The target is a DC-UbP/UBTD2 N-terminal domain-containing protein. Its binding site is mostly helical, with nonpolar side chains lying among acidic and other polar ones.

Target sequence: MGCASSTPVEEGTTGSNPFDALPAKEKPTKQYARPKWKSQEPMTLSQLQKKREEFWDTQPHYGGDRNIWDALKAACEADQETAKLLIESAGIIVAAHDMTVCYDERGAKYELPKYVLSEPVNLAKDQ

The starting design is an 85-residue minibinder: GRAARRIRRLFRRVVRLLVRAVARLAGRPGLRRAKRYFRELVRVYLRFGSQPGMTEAEIRRYLRQFRRLFRRFRRFVRREFRLAQ

Predicted structure:
């Protein structure tokens, strides 16, 4: 049955899987996965970065806590481990598989377009 | 103001320092404590600006507190980098 696991806190199998040995909190989760997407027209990295800057500069004017927006920007720009720590430390709740919908502890909603979360699959070369 | 912009600049430095710590201290016990410093700094940062109508003096006190905490975090991480060499 499921309690045959040799790892401490998880029901498991008789096999030895490295992930079965880890605490549940340290296992990778899909909650912080970055979305795959294709831009309608190919864009360069420079164009993407400009589009991202415009998003981050304008969104706090329409609502939400400026400091939560700052934490979300930092999380989007960081590696996955740092992003997870930022999100958890800030009390941000990720409601979608790919970080596109987040809430703060007061219930304010933060919607992140795919282009701030990942590069499109059809990124064009810069000059 | 100027003090608020300085706090935001320091926050960016805090994040950059943690990114380096995660990369360079992977698997070492010092990383856990670096993460605790980081969590405290994030909490102080979020408390800054959470109340409307903060006076300039209050903002300057937050800057001093945040700067002090950042210096302790940086000192700790730099020591851990030297120990990891």
């Amino acid at each position: 049955m499921g309690c045959a696991s040799s790892t401490p806190v998880e029901e498991g199998t008789t096999g030895s899987n490295p992930f079965d040995a880890l605490p549940a909190k340290e296992k990778p989760t899909k909650q912080y996965a970055r979305p795959k997407w294709k831009s309608q027209e190919p864009m360069t990295l420079s164009q993407l970065q400009k589009k991202r800057e415009e998003f981050w500069d304008t969104q706090p004017h329409y609502g939400g806590d400026r400091n939560i927006w700052d934490a979300l920007k930092a999380a989007c720009e960081a590696d996955q481990e740092t992003a997870k720590l930022l999100i958890e430390s800030a009390g941000i709740i990720v409601a979608a598989h790919d970080m596109t919908v987040c809430y703060d502890e007061r219930g304010a909603k933060y919607e992140l377009p795919k282009y701030v979360l990942s590069e499109p699959v059809n990124l064009a070369k810069d000059q | 103001g100027r003090a608020a912009r300085r706090i935001r600049r320091l926050f960016r430095r805090v994040v950059r320092l943690l990114v380096r710590a995660v990369a360079r201290l992977a698997g070492r016990p010092g990383l856990r404590r670096a993460k605790r410093y980081f969590r405290e700094l994030v909490r102080v940062y979020l408390r800054f600006g959470s109340q409307p109508g903060m006076t300039e003096a209050e903002i300057r006190r937050y800057l001093r507190q945040f700067r002090r905490l950042f210096r302790r975090f940086r000192r700790f991480v730099r020591r851990e980098f030297r120990l990891a060499q």

The binder's first helix lies against target Asp70, Ala71, Ala74 and Thr82. Its second runs from target Glu81, past Leu85, Leu86 and Ala90, to Asn67. All structures and shifts in binding described here are computed by a model that evaluates predicted interfaces, and none is measured. Each variant is made from the current lead, initially the starting design, and compared with it.

## Variant 1: positions 11 and 49

What happens when the binder changes Phe11 to Gln and Gly49 to Ala?

Prediction: The variant is predicted to bind much more weakly. In the lead, Phe11 on the first helix rests against target Asp70 and Ala71, while Gly49 on the second only grazes Asn67. The variant cannot be placed reliably. Trading an aromatic ring for a polar amide plausibly costs packing, though either change could contribute.

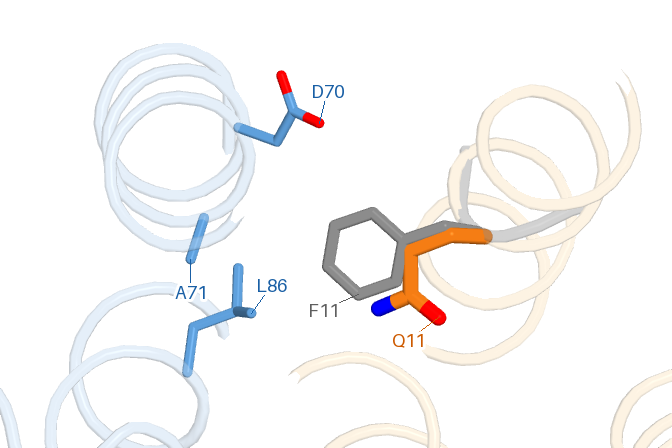
Phe11 to Gln is overlaid on the lead's pose, with the old side chain gray, the new one orange, and target Asp70, Ala71 and Leu86 blue. In every panel, a dashed line is a polar contact in that particular model; the text goes by what most predictions agree on, which may be fewer bonds.

## Variant 2: positions 35 and 43

How does the binder fare with Lys35 to Ala and Arg43 to Gln, both in its second helix?

Prediction: It is expected to bind far more weakly. Lys35 forms a salt bridge with target Glu81 and leans on Leu85, whereas Arg43 hardly reaches Ser89. No dependable pose emerges afterward. Alanine has neither lysine's charge nor its reach, which may explain part of the loss.

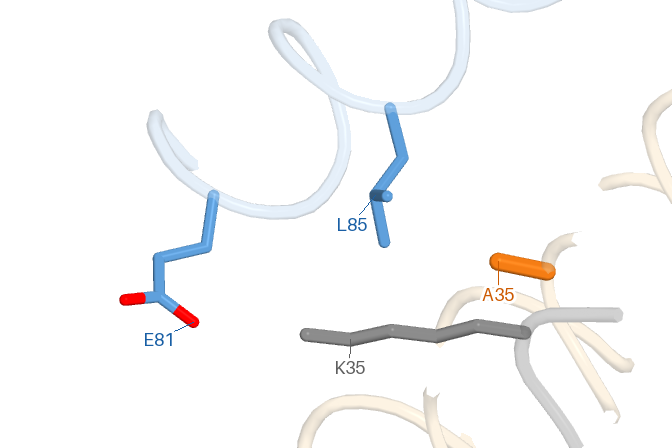
Lys35 to Ala is shown beside target Glu81 and Leu85.

## Variant 3: positions 31 and 45

What follows from changing binder Leu31 to Pro and Tyr45 to Glu?

Prediction: This design is modelled as binding much more weakly. Leu31 only skims target Glu81, but Tyr45 packs against Asn67 and Asp70 and hydrogen-bonds with both. The variant's placement is uncertain. Glutamate would bring negative charge toward Asp70, and proline could distort the second helix, so both are suspects.

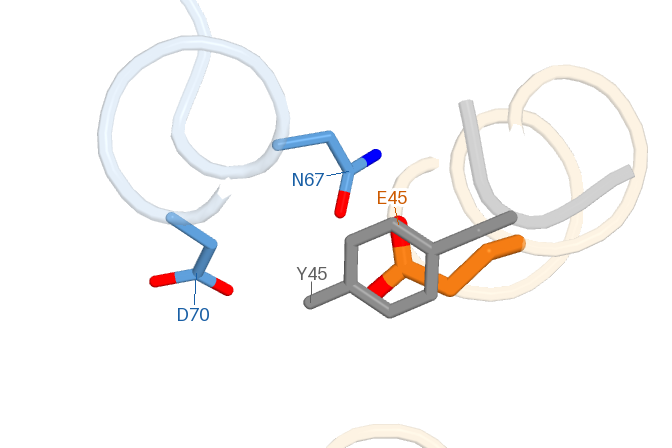
Tyr45 to Glu appears with target Asn67 and Asp70.

## Variant 4: positions 46 and 48

Do Leu46 to Ala and Phe48 to Thr suit the binder's second helix?

Prediction: The pair is predicted to make it bind far more weakly. Leu46 nestles among target Asn67, Ile68 and Ala90, and Phe48 just brushes Asn67. The model finds no trustworthy arrangement for the variant. Alanine probably leaves space unfilled, while threonine is a poorer helix former than phenylalanine.

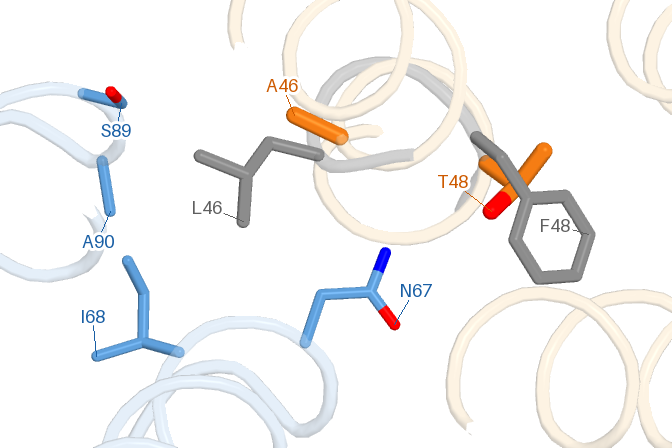
Leu46 to Ala and Phe48 to Thr are superimposed on the lead's pose near target Asn67, Ile68 and Ala90.

## Variant 5: positions 8 and 38

What if binder Arg8 changes to Ile and Phe38 to Tyr?

Prediction: The result is computed to bind much more weakly. Arg8 makes a salt bridge with target Asp70, despite the nearby positive charge of Arg66, and Phe38 covers Leu85 and Leu86. The new contacts are unresolved. Isoleucine cannot keep the bridge, and tyrosine may push a hydroxyl against a nonpolar surface.

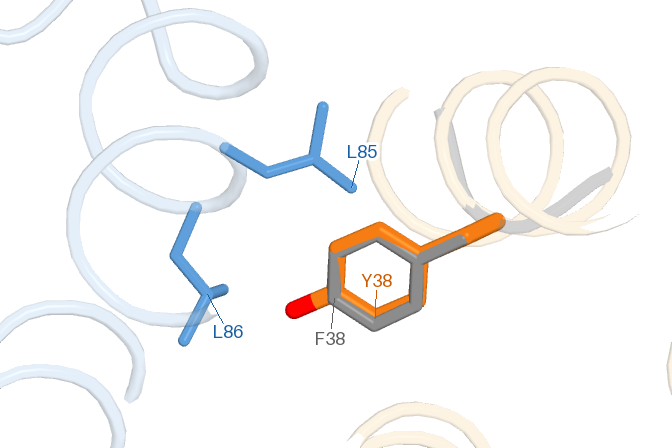
Phe38 to Tyr is laid onto the lead's pose beside target Leu85 and Leu86.

## Variant 6: positions 24 and 39

How does the binder respond to Arg24 to Gly and Arg39 to Val?

Prediction: It is predicted to bind more tightly. Position 24 has no lasting target contact before or after. Val39 meets target Leu85 and Ser89 as arginine did, although binder Leu18 loses its hold on Leu85. A compact nonpolar side chain may suit this patch, but the changes are not tested separately. Both carry forward into the current lead.

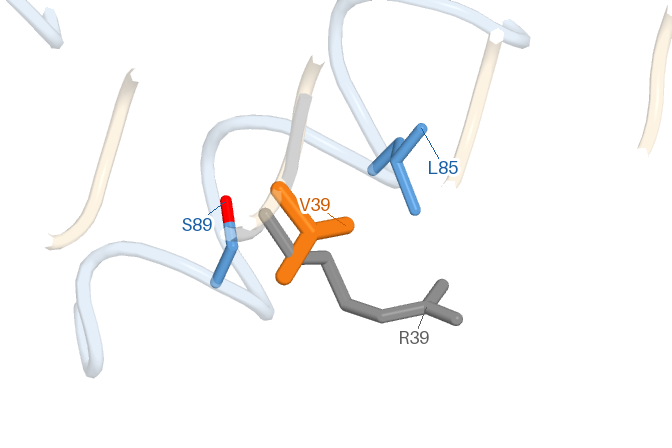
Arg39 to Val is drawn with target Leu85 and Ser89.

## Variant 7: positions 18 and 39

What comes of changing binder Leu18 to Tyr and Val39 to Asn?

Prediction: The variant is expected to bind far more weakly. In the current lead, Leu18 sits against target Thr82, and Val39 against Leu85 and Ser89. No reliable pose remains. Tyrosine might crowd the interface, and asparagine would put a polar amide close to Leu85, without the long hydrocarbon stem that arginine offered.

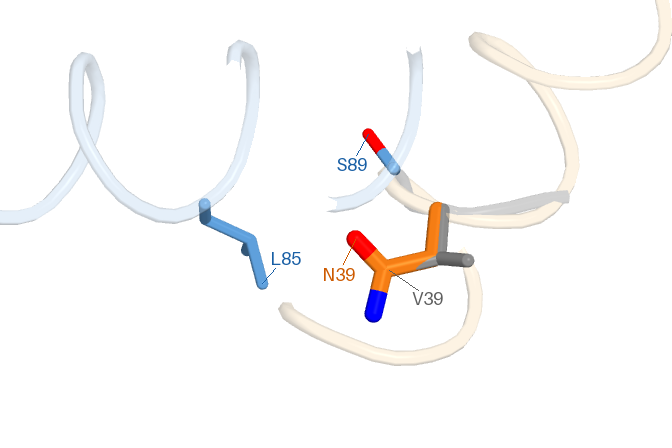
Val39 to Asn is overlaid on the lead's pose near target Leu85 and Ser89.

## Variant 8: positions 18 and 19

How do Leu18 to Gln and Val19 to Glu play out on the binder's first helix?

Prediction: The design is modelled as binding much more weakly. Both original residues touch target Thr82, and the variant cannot be positioned with confidence. The changes strip nonpolar surface from the helix, and glutamate may be repelled by target Glu77 and Asp79.

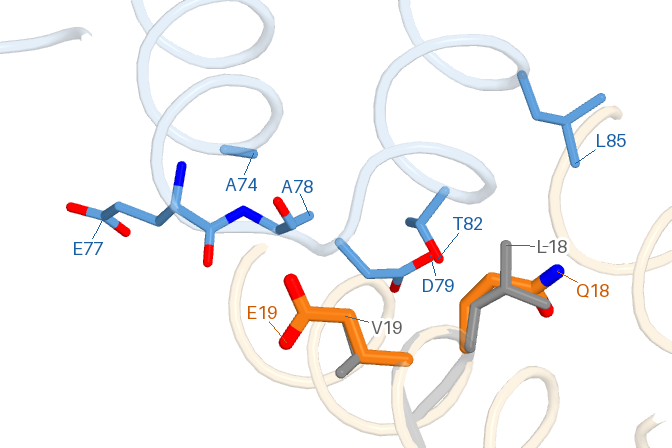
Val19 to Glu and Leu18 to Gln are superimposed on the lead's pose near target Glu77, Ala78, Asp79 and Thr82.

## Variant 9: positions 11 and 12

What is the effect of binder Phe11 to Ile with Arg12 to His?

Prediction: The binder is predicted to bind far more weakly. Phe11 lies over target Asp70 and Ala71, while Arg12 has no consistent partner. The variant's pose is uncertain. Isoleucine is still nonpolar, so the ring's size or shape may matter, though losing charge at position 12 could also count.

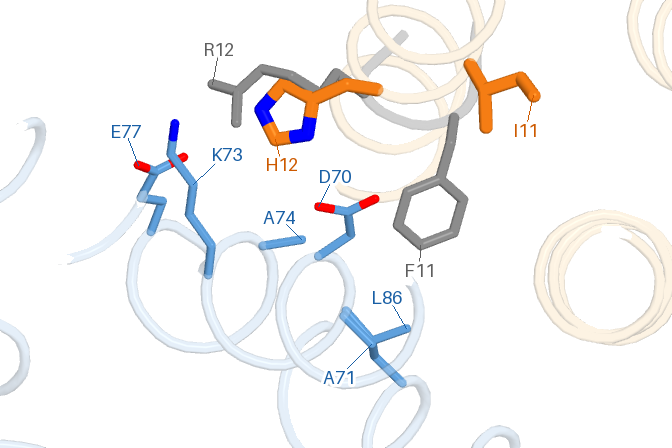
Phe11 to Ile and Arg12 to His are laid onto the lead's pose beside target Asp70, Ala71, Lys73 and Ala74.

## Variant 10: positions 19 and 50

What happens with binder Val19 to Gln and Ser50 to Ala?

Prediction: This variant is computed to bind more tightly. Gln19 keeps valine's contact with target Thr82 and also reaches Ala78. Ser50 only grazes target Arg106, and Ala50 stays peripheral, brushing Arg106 and Asp65. Glutamine offers length without negative charge, and both new residues favor helices, so either change could help. The variant becomes the current lead.

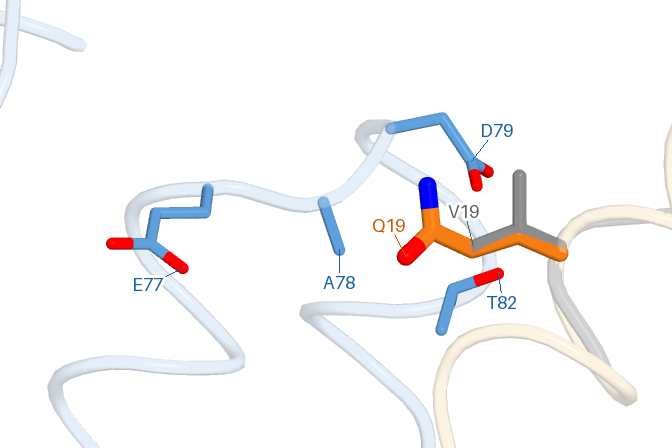
Val19 to Gln is shown near target Ala78 and Thr82, with the previous binder laid onto the new pose.

## Variant 11: positions 32 and 46

Where do Arg32 to Glu and Leu46 to Ile leave the binder?

Prediction: It is expected to bind more tightly. Neither residue at position 32 holds a target contact, and Ile46 meets the same target residues as leucine: Asn67, Ile68 and Ala90. The contacts do not explain the gain, although isoleucine's branching might fit more snugly. Both changes join the current lead.

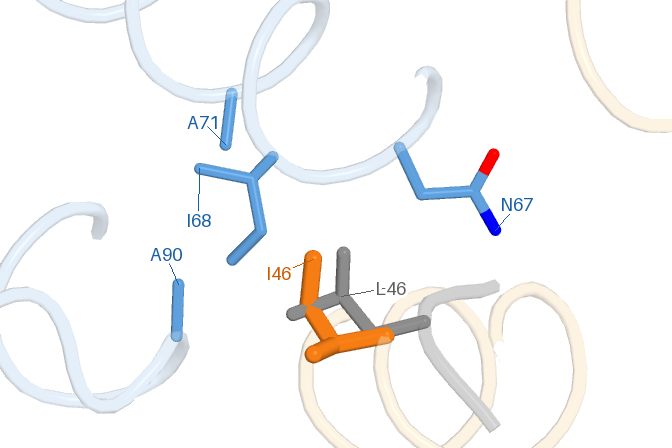
Leu46 to Ile appears among target Asn67, Ile68, Ala71 and Ala90.

## Variant 12: positions 35 and 39

What if the binder takes Lys35 to Leu and Val39 to Tyr?

Prediction: It is predicted to bind much more weakly. Leu35 loses lysine's salt bridge to target Glu81 and scarcely reaches Leu85. Tyr39 keeps valine's contact with Ser89 but gives up Leu85. The binder shifts, and its Phe11 leaves target Asp70. The missing charge and added bulk may both unsettle the fit.

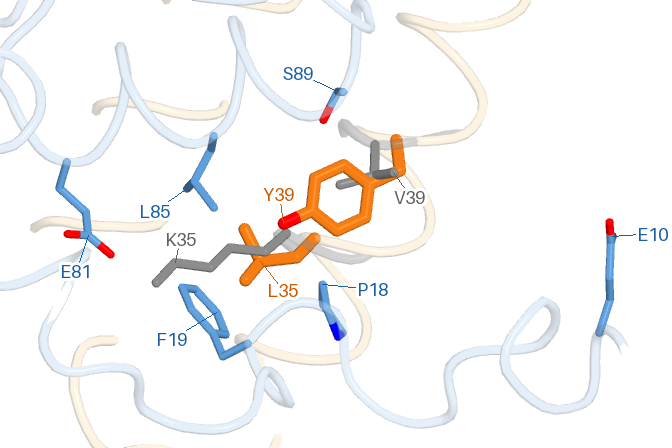
Val39 to Tyr and Lys35 to Leu are drawn with target Glu81, Leu85 and Ser89.

## Variant 13: positions 22 and 39

How does binder Val39 to Tyr fare alongside Val22 to Arg?

Prediction: The combination is modelled as binding more weakly. The binder adopts a different pose. Where Val22 touched target Glu81, Arg22 packs against Ser89, hydrogen-bonds to its backbone and forms a salt bridge with Glu105. Position 39 moves from target Leu85 and Ser89 to Asn67. These new interactions apparently do not compensate for leaving the earlier arrangement.

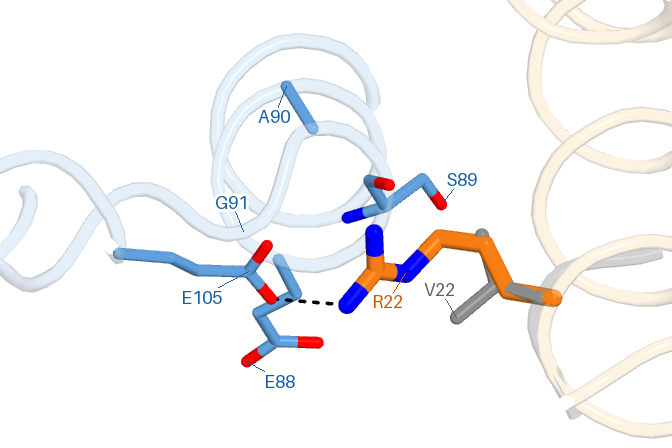
Val22 to Arg is shown near target Ser89 and Glu105, with the lead laid onto the new pose.

## Variant 14: positions 8 and 38

What results from binder Arg8 to Met and Phe38 to Val?

Prediction: The design is expected to bind more weakly. Met8 still lies against target Arg66 but cannot make the salt bridge to Asp70. Val38 retains Leu85 and loses Leu86, perhaps because it is too short. Elsewhere, binder Phe11 loses the contact it has with target Leu86 in the current lead, and Gln19 parts from Ala78 and Thr82.

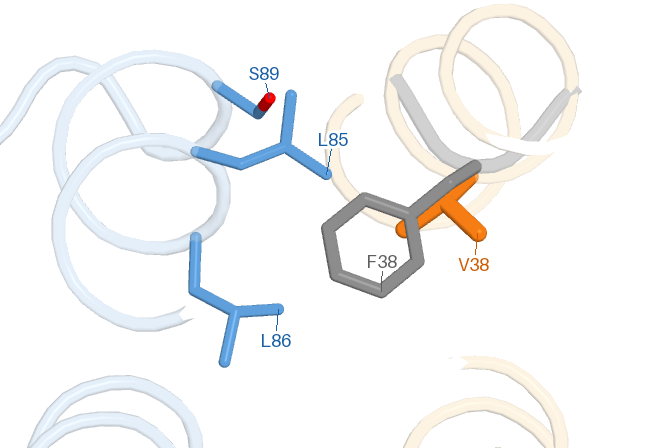
Phe38 to Val appears beside target Leu85, Leu86 and Ser89.

## Variant 15: positions 32 and 38

How do Glu32 to Ile and Phe38 to Leu affect the binder?

Prediction: It is computed to bind far more weakly. Position 32 remains without a steady partner, and Leu38 still touches target Leu85 and Leu86. Yet binder Phe11, Gln19 and Val22 lose target Leu86, Ala78 and Glu81, respectively. The ring at position 38 may help seat the first helix, though an effect of Ile32 cannot be excluded.

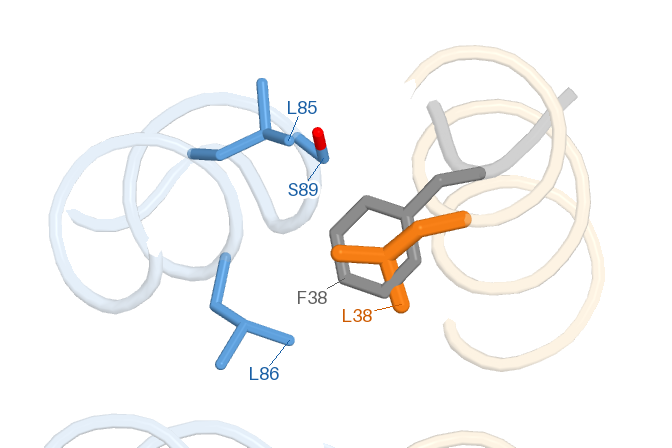
Phe38 to Leu is drawn with target Leu85, Leu86 and Ser89.

## Variant 16: positions 14 and 32

What follows from binder Val14 to Ala and Glu32 to Arg?

Prediction: The variant is predicted to bind about as tightly, so the current lead stays. Neither position engages the target consistently, before or after. Binder Val15 gains target Leu86 as Val42 loses it, and binder Arg8 stops packing against Arg66. Restoring Arg32 with little effect hints that Ile46 mattered more in variant 11, but Ala14 clouds the comparison.

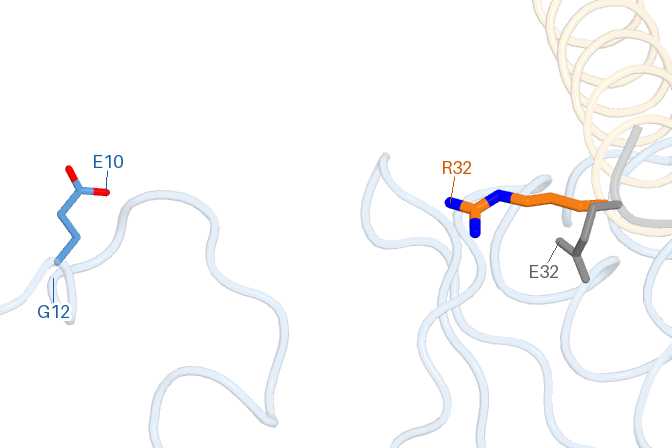
Glu32 to Arg is shown with target Glu10 and Gly12.

## Variant 17: positions 11 and 15

What happens when binder Phe11 changes to Gly and Val15 to Ile?

Prediction: The variant is modelled as binding much more weakly. Gly11 keeps none of the ring's contacts with target Asp70, Ala71 and Leu86. Ile15 retains Ala74 and adds Leu86. The pose shifts, with binder Leu18 gaining target Leu85 and Arg8 no longer resting on Arg66. The added packing seems unable to replace the ring, and glycine may also loosen the helix.

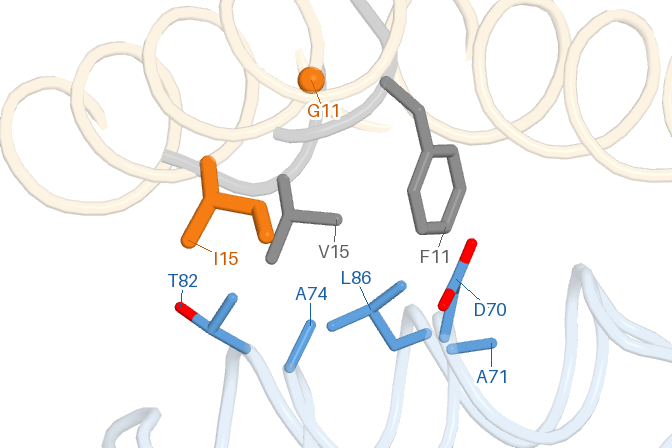
Val15 to Ile and Phe11 to Gly appear with target Asp70, Ala71, Ala74 and Leu86.

## What the predictions favor

The best design is variant 11, which is predicted to bind much more tightly than the start. It carries Arg24 to Gly, Arg39 to Val, Val19 to Gln, Ser50 to Ala, Arg32 to Glu and Leu46 to Ile.

Final sequence: GRAARRIRRLFRRVVRLLQRAVAGLAGRPGLERAKRYFVELVRVYIRFGAQPGMTEAEIRRYLRQFRRLFRRFRRFVRREFRLAQ

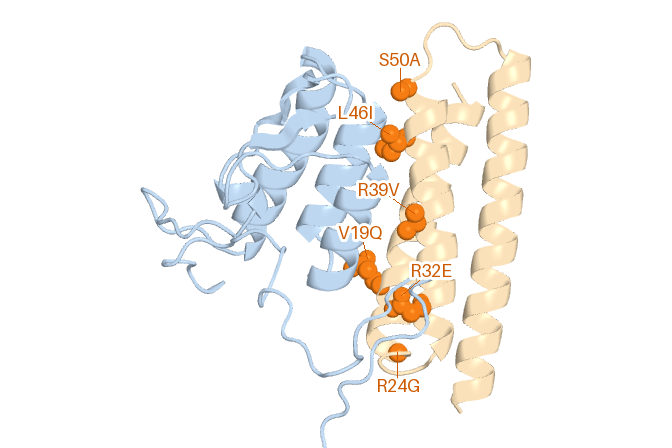
The whole final complex shows the target in pale blue, the binder in pale orange, and side chains that differ from the start as orange spheres.

The predictions favor a closely fitted nonpolar center, although paired changes make each position's role an inference. Binder Phe11 covers target Asp70, Ala71 and Leu86, and Phe38 covers Leu85 and Leu86. Around these rings, binder Val15, Leu18, Val22, Val39, Val42 and Ile46 supply aliphatic packing.

At the edges, they favor matched polar side chains. Binder Arg8 and Lys35 offer positive charge to target Asp70 and Glu81, Tyr45 hydrogen-bonds with Asn67 and Asp70, and neutral Gln19 reaches Ala78 and Thr82.

The changes to avoid are those found in variants predicted to bind more weakly: replacing either central phenylalanine, even conservatively, removing the salt bridges, placing glutamate at binder position 19 or 45, shrinking position 46 to alanine, putting tyrosine or glutamine at 18, or putting tyrosine or asparagine at 39.